The target is a ferrous iron transporter FeoA-like domain-containing protein from unclassified Gammaproteobacteria.

Target sequence: MTLAELKKDQKARIKKINLENPNMIRLMILGLVEDAEIGFISASLGGDPIEFDLYGSAISLRKSEAQEFQVEII

Starting nanobody, numbered sequentially along the chain: EVQLVESGGGLVQAGGFLRLSCELRGSIFSRYAYAWFRQAPGKEREFVAGMTRNGYSFEFVKGRFTISRDNAKSTVYLQMSSLKPEDTAIYFCARFGYRGSVSLGEIDEYWGRGTQVTVSS

In silico complex, binder last:
């Protein structure tokens, strides 16, 4: 499943990142790396962007960005 | 004012090693992510190594380059070994952070002016 499919009360672990998209490097630097734990916070009106919890900090991703991360529910 | 000051570049023989330093001035050093990028003549700037704010590091020049930091000195390092002529480039240090709970369009990026590394054959 991708990070874009994460829902309320779910947490996930990042397993794979699509590095063909060069913008993913910035997200990795900010902490979205393999084995990072990430939780759902909310989705904006219209369902995009989506807000996630990354180690106590909030990060907002476009749905298209979140789709580049393969995750496992934990 | 936030400044990133790179040092440690220079001319080195192939197979040699260098350590680049990047000192952050004018801001708190912890709680940010740091990265090294490089740009060779006629090429796009490319990612070399990064360190997340919680200390996870990753390098695209695997086995040869290592990123590290010293919080007490507000400094990020790039240890380069087994240098090759194709490593010749200007190396840039950058700091990445958020302005709170924000989208990608609100990422704070601060860049140094770069330090030249030249590897002769």
């Amino acid at each position: 499943m991708t990070l874009a499919e994460l829902k309320k009360d779910q947490k996930a672990r990042i397993k794979k990142i699509n590095l063909e998209n060069p913008n993913m490097i910035r997200l990795m630097i900010l902490g979205l790396v393999e084995d990072a734990e990430i939780g759902f916070i909310s989705a904006s009106l219209g369902g995009d962007p989506i807000e996630f919890d990354l180690y106590g900090s909030a990060i907002s991703l476009r749905k298209s960005e979140a789709q580049e991360f393969q995750v496992e529910i934990i | 004012e936030v400044q990133l000051v790179e040092s440690g570049g220079g001319l080195v023989q192939a197979g040699g090693f260098l350590r680049l330093s990047c000192e952050l001035r004018g801001s708190i050093f912890s709680r940010y992510a740091y990265a090294w990028f490089r740009q060779a003549p006629g090429k796009e700037r490319e990612f070399v190594a990064g360190m997340t704010r919680n200390g996870y590091s990753f390098e695209f020049v695997k086995g040869r380059f290592t990123i590290s930091r010293d919080n007490a000195k507000s400094t990020v390092y790039l240890q380069m070994s087994s240098l090759k002529p194709e490593d010749t480039a200007i190396y840039f240090c950058a700091r990445f952070g958020y302005r709170g709970s924000v989208s990608l369009g609100e990422i704070d990026e601060y860049w140094g002016r770069g330090t030249q590394v030249t590897v002769s054959s």

Every structure and binding effect here is a computer prediction, not a measurement.

## Round 1

Q: What do F58L in CDR2 and L104D in CDR3 do?

A: Predicted binding is reduced, and no reliable pose emerges. Phe58 had covered target Met28, Ile29 and Val33, while Leu104 met target Leu27 and Glu65. An aspartate may be unwelcome beside that glutamate, though neither change is tested alone. The starting design remains the incumbent, the best so far.

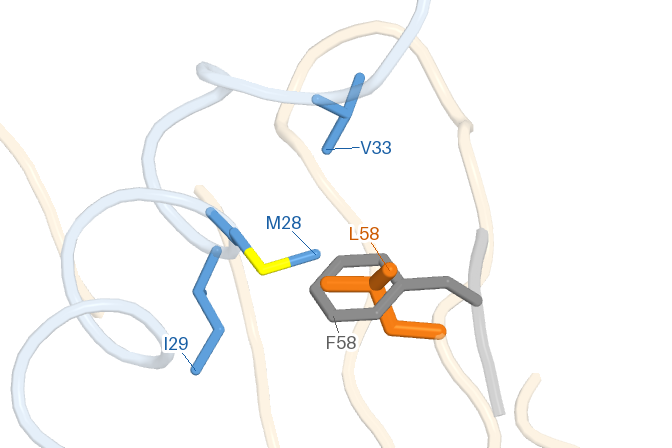
F58L near target Met28, Ile29 and Val33, with the old side chain gray, the new one orange and target residues blue. These views use one predicted model apiece and draw its polar contacts as dashes; the description keeps to bonds found in a majority of the models.

## Round 2

Q: How does CDR3 respond to Y98A, G100R, S101R and V102T?

A: Predicted binding is essentially unchanged, so the incumbent stays. Ala98 gives up tyrosine's contacts with target Leu30 and Ile59, and Thr102 loses a backbone hydrogen bond to target Ser60. Both arginines only graze the target. The contacts do not explain why these losses cost so little.

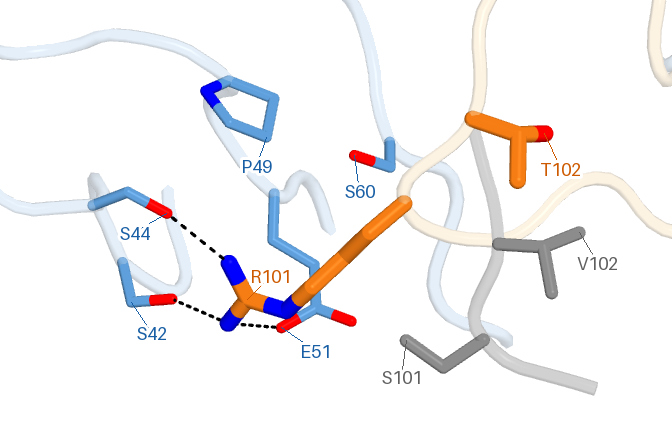
S101R and V102T near target Pro49, Glu51 and Ser60, with the old binder overlaid on the new pose.

## Round 3

Q: What follows from A33S in CDR1 and N54F in CDR2?

A: The modelled interface improves, and both changes are kept. Ser33 retains alanine's contact with target Ile29 and adds a hydrogen bond to its backbone. Where Asn54 only brushed target Tyr55, the phenylalanine ring lies against target Gly31, Leu54 and Tyr55. Binder Arg53 switches its hydrogen bond from target Ser57 to the Leu30 backbone, while binder Leu104 leaves Glu65. The added bond and buried nonpolar surface could both contribute.

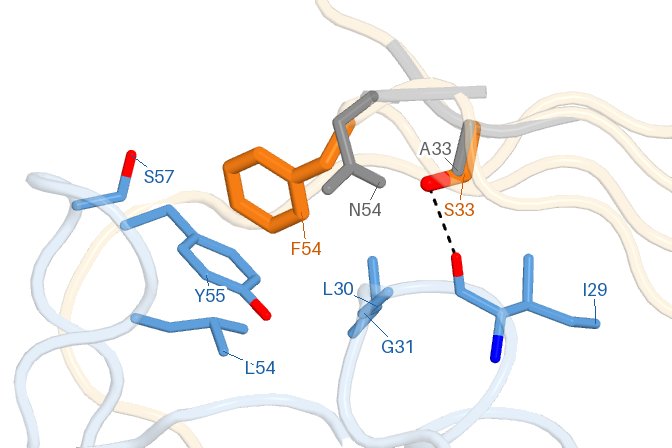
N54F and A33S with target Ile29, Gly31, Leu54 and Tyr55.

## Round 4

Q: What happens with Y56S in CDR2 and F96V in CDR3?

A: The pair makes little difference to predicted binding and is not adopted. Ser56 keeps only a trace of tyrosine's contact with target Val33. Val96 still meets target Ile29 but trades Arg26 for Leu30. Binder Phe37 picks up Arg26, and binder Tyr98 loses a hydrogen bond to the target's Ser60 backbone. Neither replaced ring seems essential.

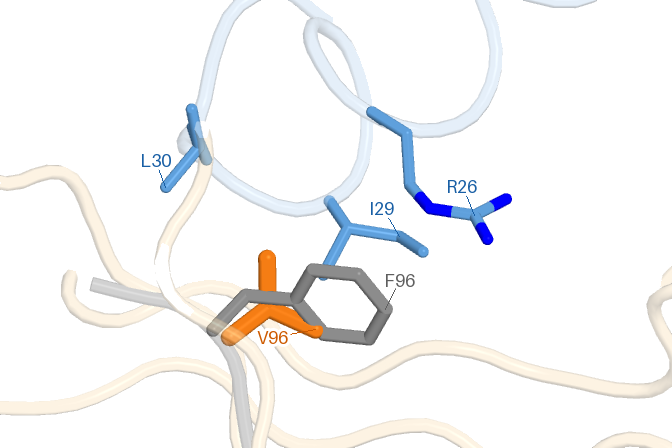
F96V beside target Arg26, Ile29 and Leu30.

## Round 5

Q: Y34F in CDR1 and Y98F in CDR3 each remove a hydroxyl. With what effect?

A: They are expected to hurt binding, so both tyrosines stay. Binder position 34 skims target Ile29 either way. Phe98 shifts from target Ile59 to Leu30 and Ser57, losing the hydrogen bond to Ser60. Binder Arg53 returns to Ser57, and binder Glu109 loses packing against target Arg26. Since a variant with Ala98 held level, the wider rearrangement may matter more than the missing bond.

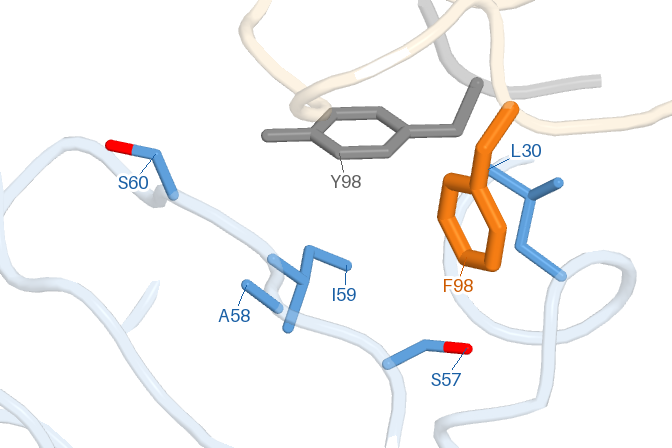
Y98F among target Leu30, Ser57, Ile59 and Ser60.

## Round 6

Q: How do A35R in CDR1 and S101V in CDR3 fare?

A: Predicted binding is sharply reduced, with no dependable pose, and both are discarded. Ser101 had hardly reached target Ser60, whereas Ala35 sat against target Ile29. A long, charged arginine probably cannot fit that nonpolar spot, making it the likelier cause.

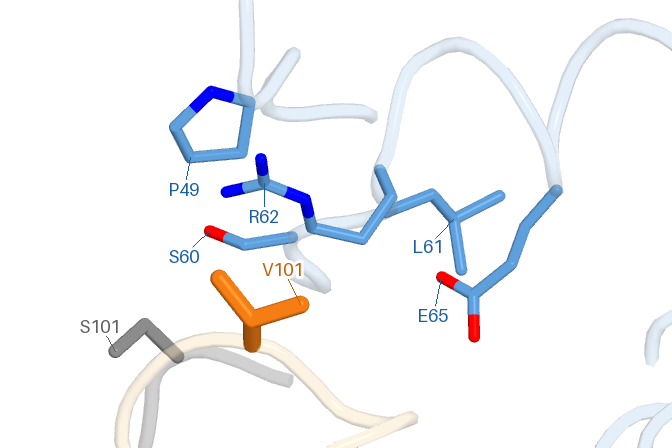
S101V near target Pro49, Ser60 and Arg62.

## Round 7

Q: What about A35T, paired with G97P in CDR3?

A: The modelled interface deteriorates severely, leaving the pose uncertain and the incumbent in place. Even threonine may crowd target Ile29 where alanine fitted. Alternatively, proline could distort the loop at Gly97, which lay at the fringe of target Leu30.

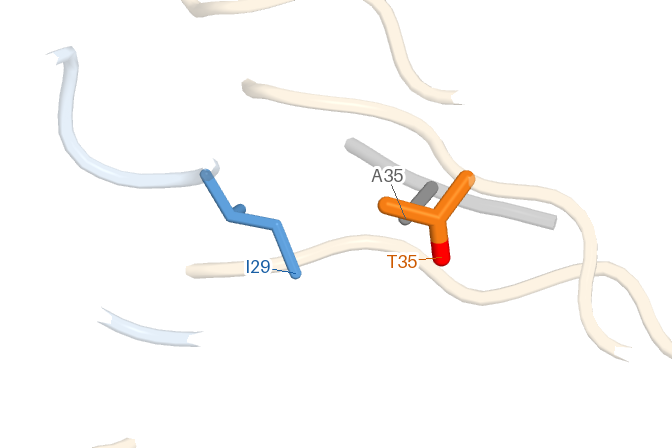
A35T next to target Ile29.

## Round 8

Q: What comes of R53E and Y56H in CDR2, with F96Y and V102P in CDR3?

A: Predicted binding is reduced, and the set is dropped. Glu53 loses arginine's hydrogen bond to the target's Leu30 backbone, and binder Glu109 loses packing against Arg26. These losses may outweigh the gains: His56 adds target Tyr55, Tyr96 adds target Leu30, and Pro102 settles against target Ala58.

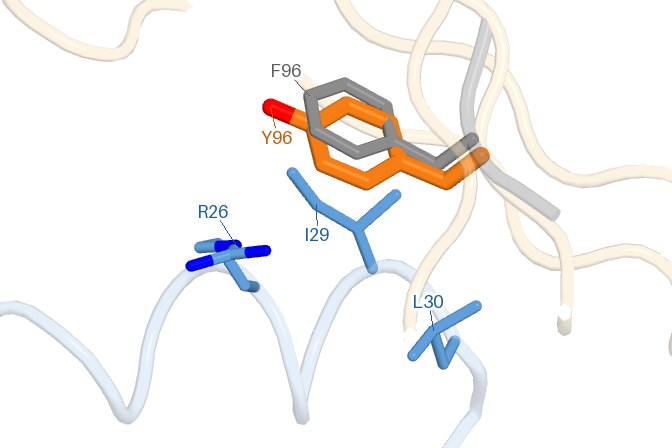
F96Y with target Arg26, Ile29 and Leu30.

## Round 9

Q: How does the design take F54V and Y56I in CDR2, plus G97I and L104H in CDR3?

A: Predicted binding is about the same, so nothing carries forward. Val54 keeps target Tyr55 but not Gly31 or Leu54, and His104 lets go of target Asn23 and Leu27. Ile56 preserves the contact with target Val33, and Ile97 remains peripheral. Binder Arg53 also loses its bond to Leu30. The contacts would suggest a decline, so they leave this result unexplained.

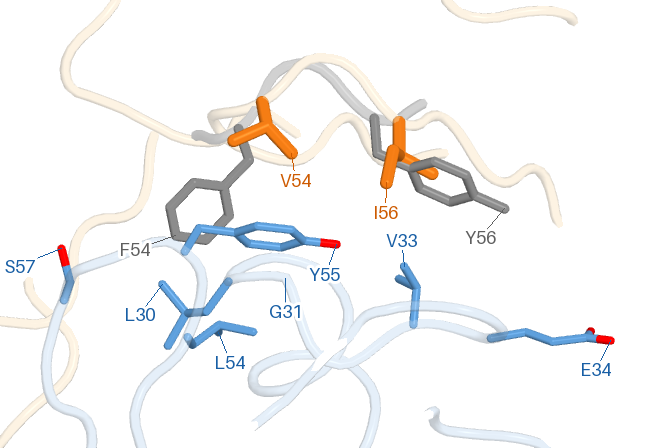
F54V and Y56I near target Gly31, Val33, Leu54 and Tyr55.

## Round 10

Q: What is the effect of T52Q and F58M, both in CDR2?

A: They are expected to hurt binding greatly and are rejected. No trustworthy pose remains. Thr52 had nestled against target Ile29 and Gly31, where a longer glutamine may lack room. Methionine might also fit poorly on the target's Met28, Ile29 and Val33 patch.

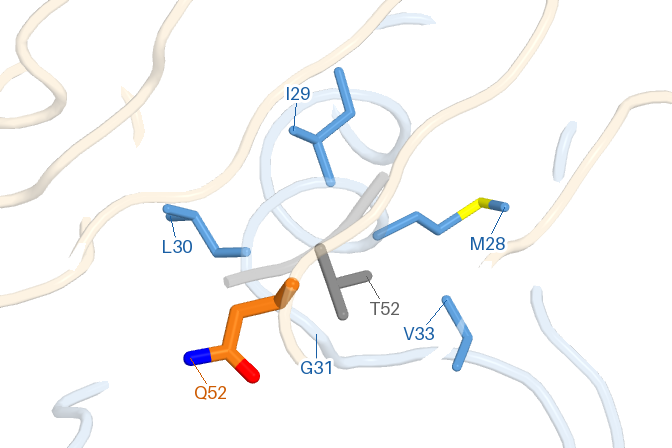
T52Q beside target Ile29 and Gly31.

## Round 11

Q: What happens when F58L is combined with S103G in CDR3?

A: Predicted binding is improved, giving a new incumbent. Leu58 holds target Met28 and Val33 but releases Ile29. Gly103 edges up to target Pro49 and Ser60, where serine made no lasting contact, perhaps because glycine frees the backbone. Leucine is evidently acceptable here, casting suspicion on L104D in round 1, although the background differs.

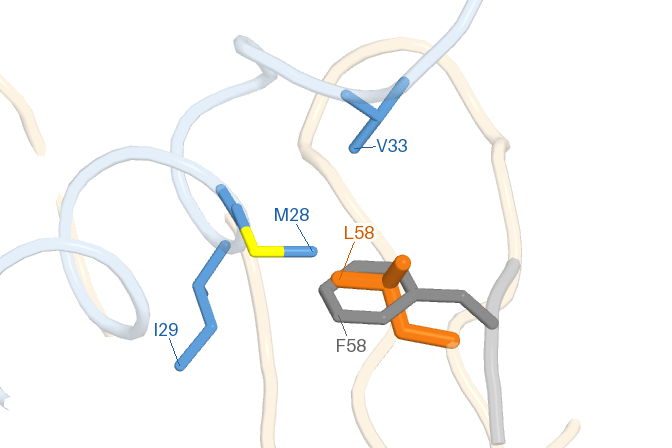
F58L with target Met28, Ile29 and Val33.

## Round 12

Q: Where do S33P, L58R, L104Y and E109R, spanning all three CDRs, lead?

A: The modelled interface deteriorates drastically, no pose is credible, and the incumbent stands. Pro33 cannot donate serine's hydrogen bond to target Ile29. Arg58 brings charge to nonpolar target Met28 and Val33, and Arg109 replaces a salt bridge to target Arg26 with likely repulsion. Tyr104 adds bulk where leucine only grazed target Pro49. Any of these could be responsible.

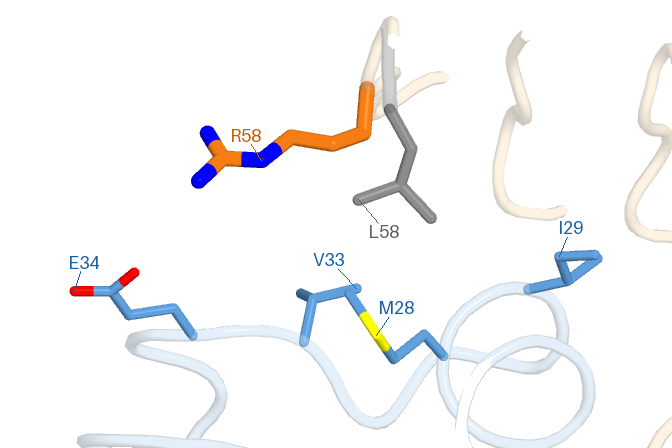
L58R near target Met28 and Val33, with the variant overlaid on the earlier pose.

## Round 13

Q: What results from F54N in CDR2, with Y98R, V102I and G103S in CDR3?

A: Predicted binding falls steeply, so none is retained. Asn54 surrenders nearly all of phenylalanine's contacts. Arg98 keeps target Ile59 but loses Leu30 and the bond to Ser60. Neither Ile102 nor Ser103 engages the target steadily. Binder Arg53 loses its Leu30 bond, though binder Leu58 gains Ile29. Weakening both loops together plausibly explains the drop.

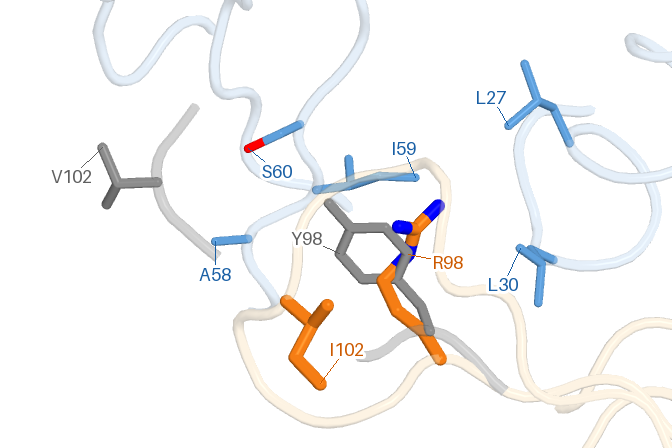
Y98R and V102I near target Leu30, Ile59 and Ser60.

## Round 14

Q: What do Y56F and L58I in CDR2 bring, alongside S101G and L104V in CDR3?

A: Together they are expected to help binding, and all join the incumbent. Phe56 moves from target Val33 to Tyr55, while Ile58 maintains target Met28 and Val33. Gly101 makes no stable contact, but Val104 rests against target Pro49 and Arg62, which leucine hardly managed to approach. Binder Phe47 and Phe60 gain target Met28, and binder Phe54 gains Ser57. The benefit may come from closer overall packing.

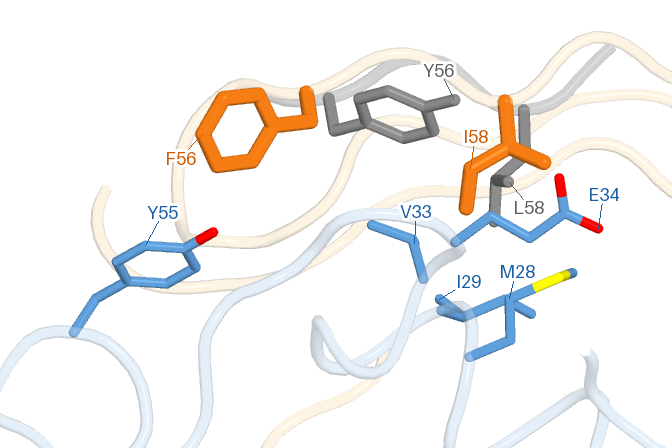
L58I and Y56F with target Met28, Val33 and Tyr55.

## Round 15

Q: How do F96M and G105S in CDR3 play out?

A: The modelled interface improves, and both are adopted. Met96 meets target Arg26 and Ile29 just as phenylalanine did, and Ser105 loses glycine's faint contact with target Ser60. The gains lie elsewhere: binder Val102, Val104 and Glu109 add packing against target Ser60, Glu65 and Arg26, respectively, though binder Phe60 leaves Ile25. The changes may act indirectly by reseating CDR3.

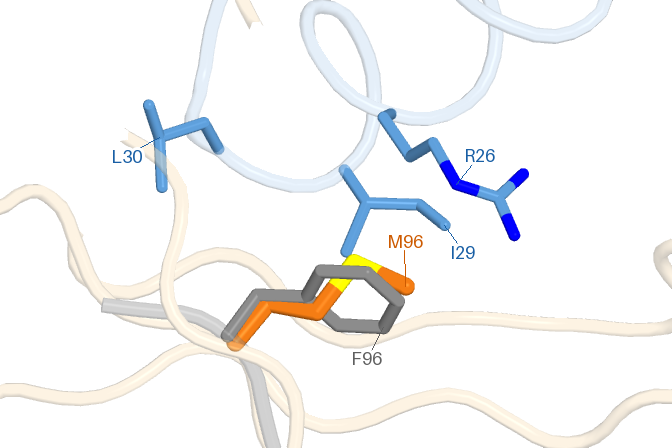
F96M beside target Arg26, Ile29 and Leu30.

## Round 16

Q: What is the outcome of I58V in CDR2 and I107V in CDR3?

A: Predicted binding is virtually unchanged, and the isoleucines stay. Val58 still reaches target Met28 and Val33. Val107 keeps target Leu30 but loses Arg26 and Leu27, apparently at little cost.

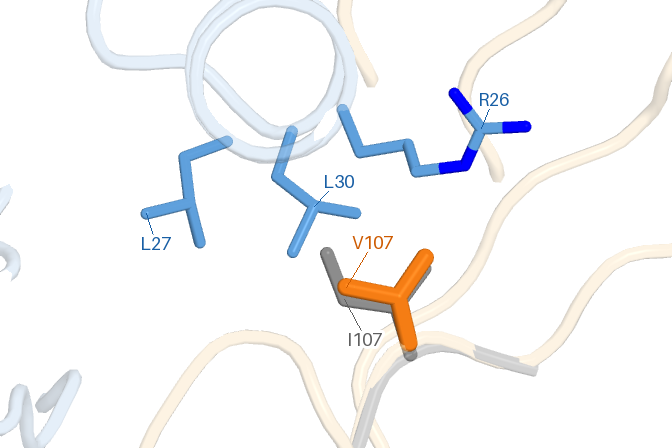
I107V near target Arg26, Leu27 and Leu30.

## What the predictions favor

The best design comes from round 15, with a confidently modelled interface and predicted binding far better than the start's.

Final sequence: EVQLVESGGGLVQAGGFLRLSCELRGSIFSRYSYAWFRQAPGKEREFVAGMTRFGFSIEFVKGRFTISRDNAKSTVYLQMSSLKPEDTAIYFCARMGYRGGVGVSEIDEYWGRGTQVTVSS

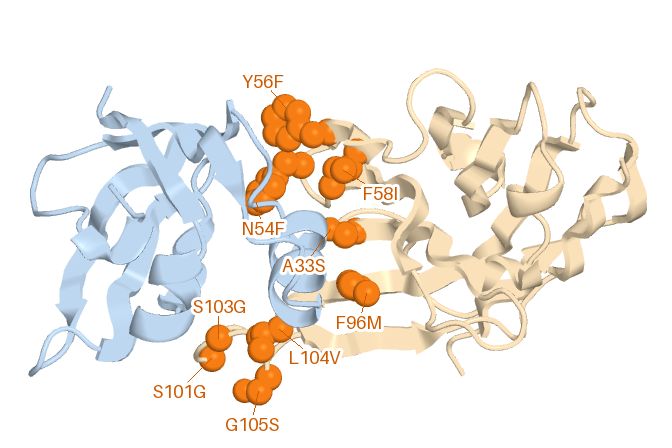
The whole final complex, with the target pale blue, the binder pale orange and side chains that differ from the start as orange spheres.

The predictions favor a largely nonpolar grip on the target's helix from Ile25 to Leu30. Target Ile29 is central, enclosed by small binder residues Ser33 and Ala35 and hydrophobic Phe37, Phe47 and Met96. In CDR2, they favor compact Thr52 against target Gly31, aromatic Phe54 and Phe56 against target Tyr55, and a branched aliphatic residue at 58 over target Met28 and Val33. In CDR3, Tyr98, Val102, Val104 and Ile107 extend the packing around target Leu27, Leu30 and Ile59 to Arg62.

Polar anchors complete the modelled fit: binder Ser33, Arg53, Tyr98 and Gly103 hydrogen-bond to the target backbone, and Glu109 pairs with target Arg26.

Because changes came in groups, the warnings are inferences. The predictions argue against enlarging binder positions 35 or 52, placing charge at 58 or 104, and reversing the charge at 53 or 109.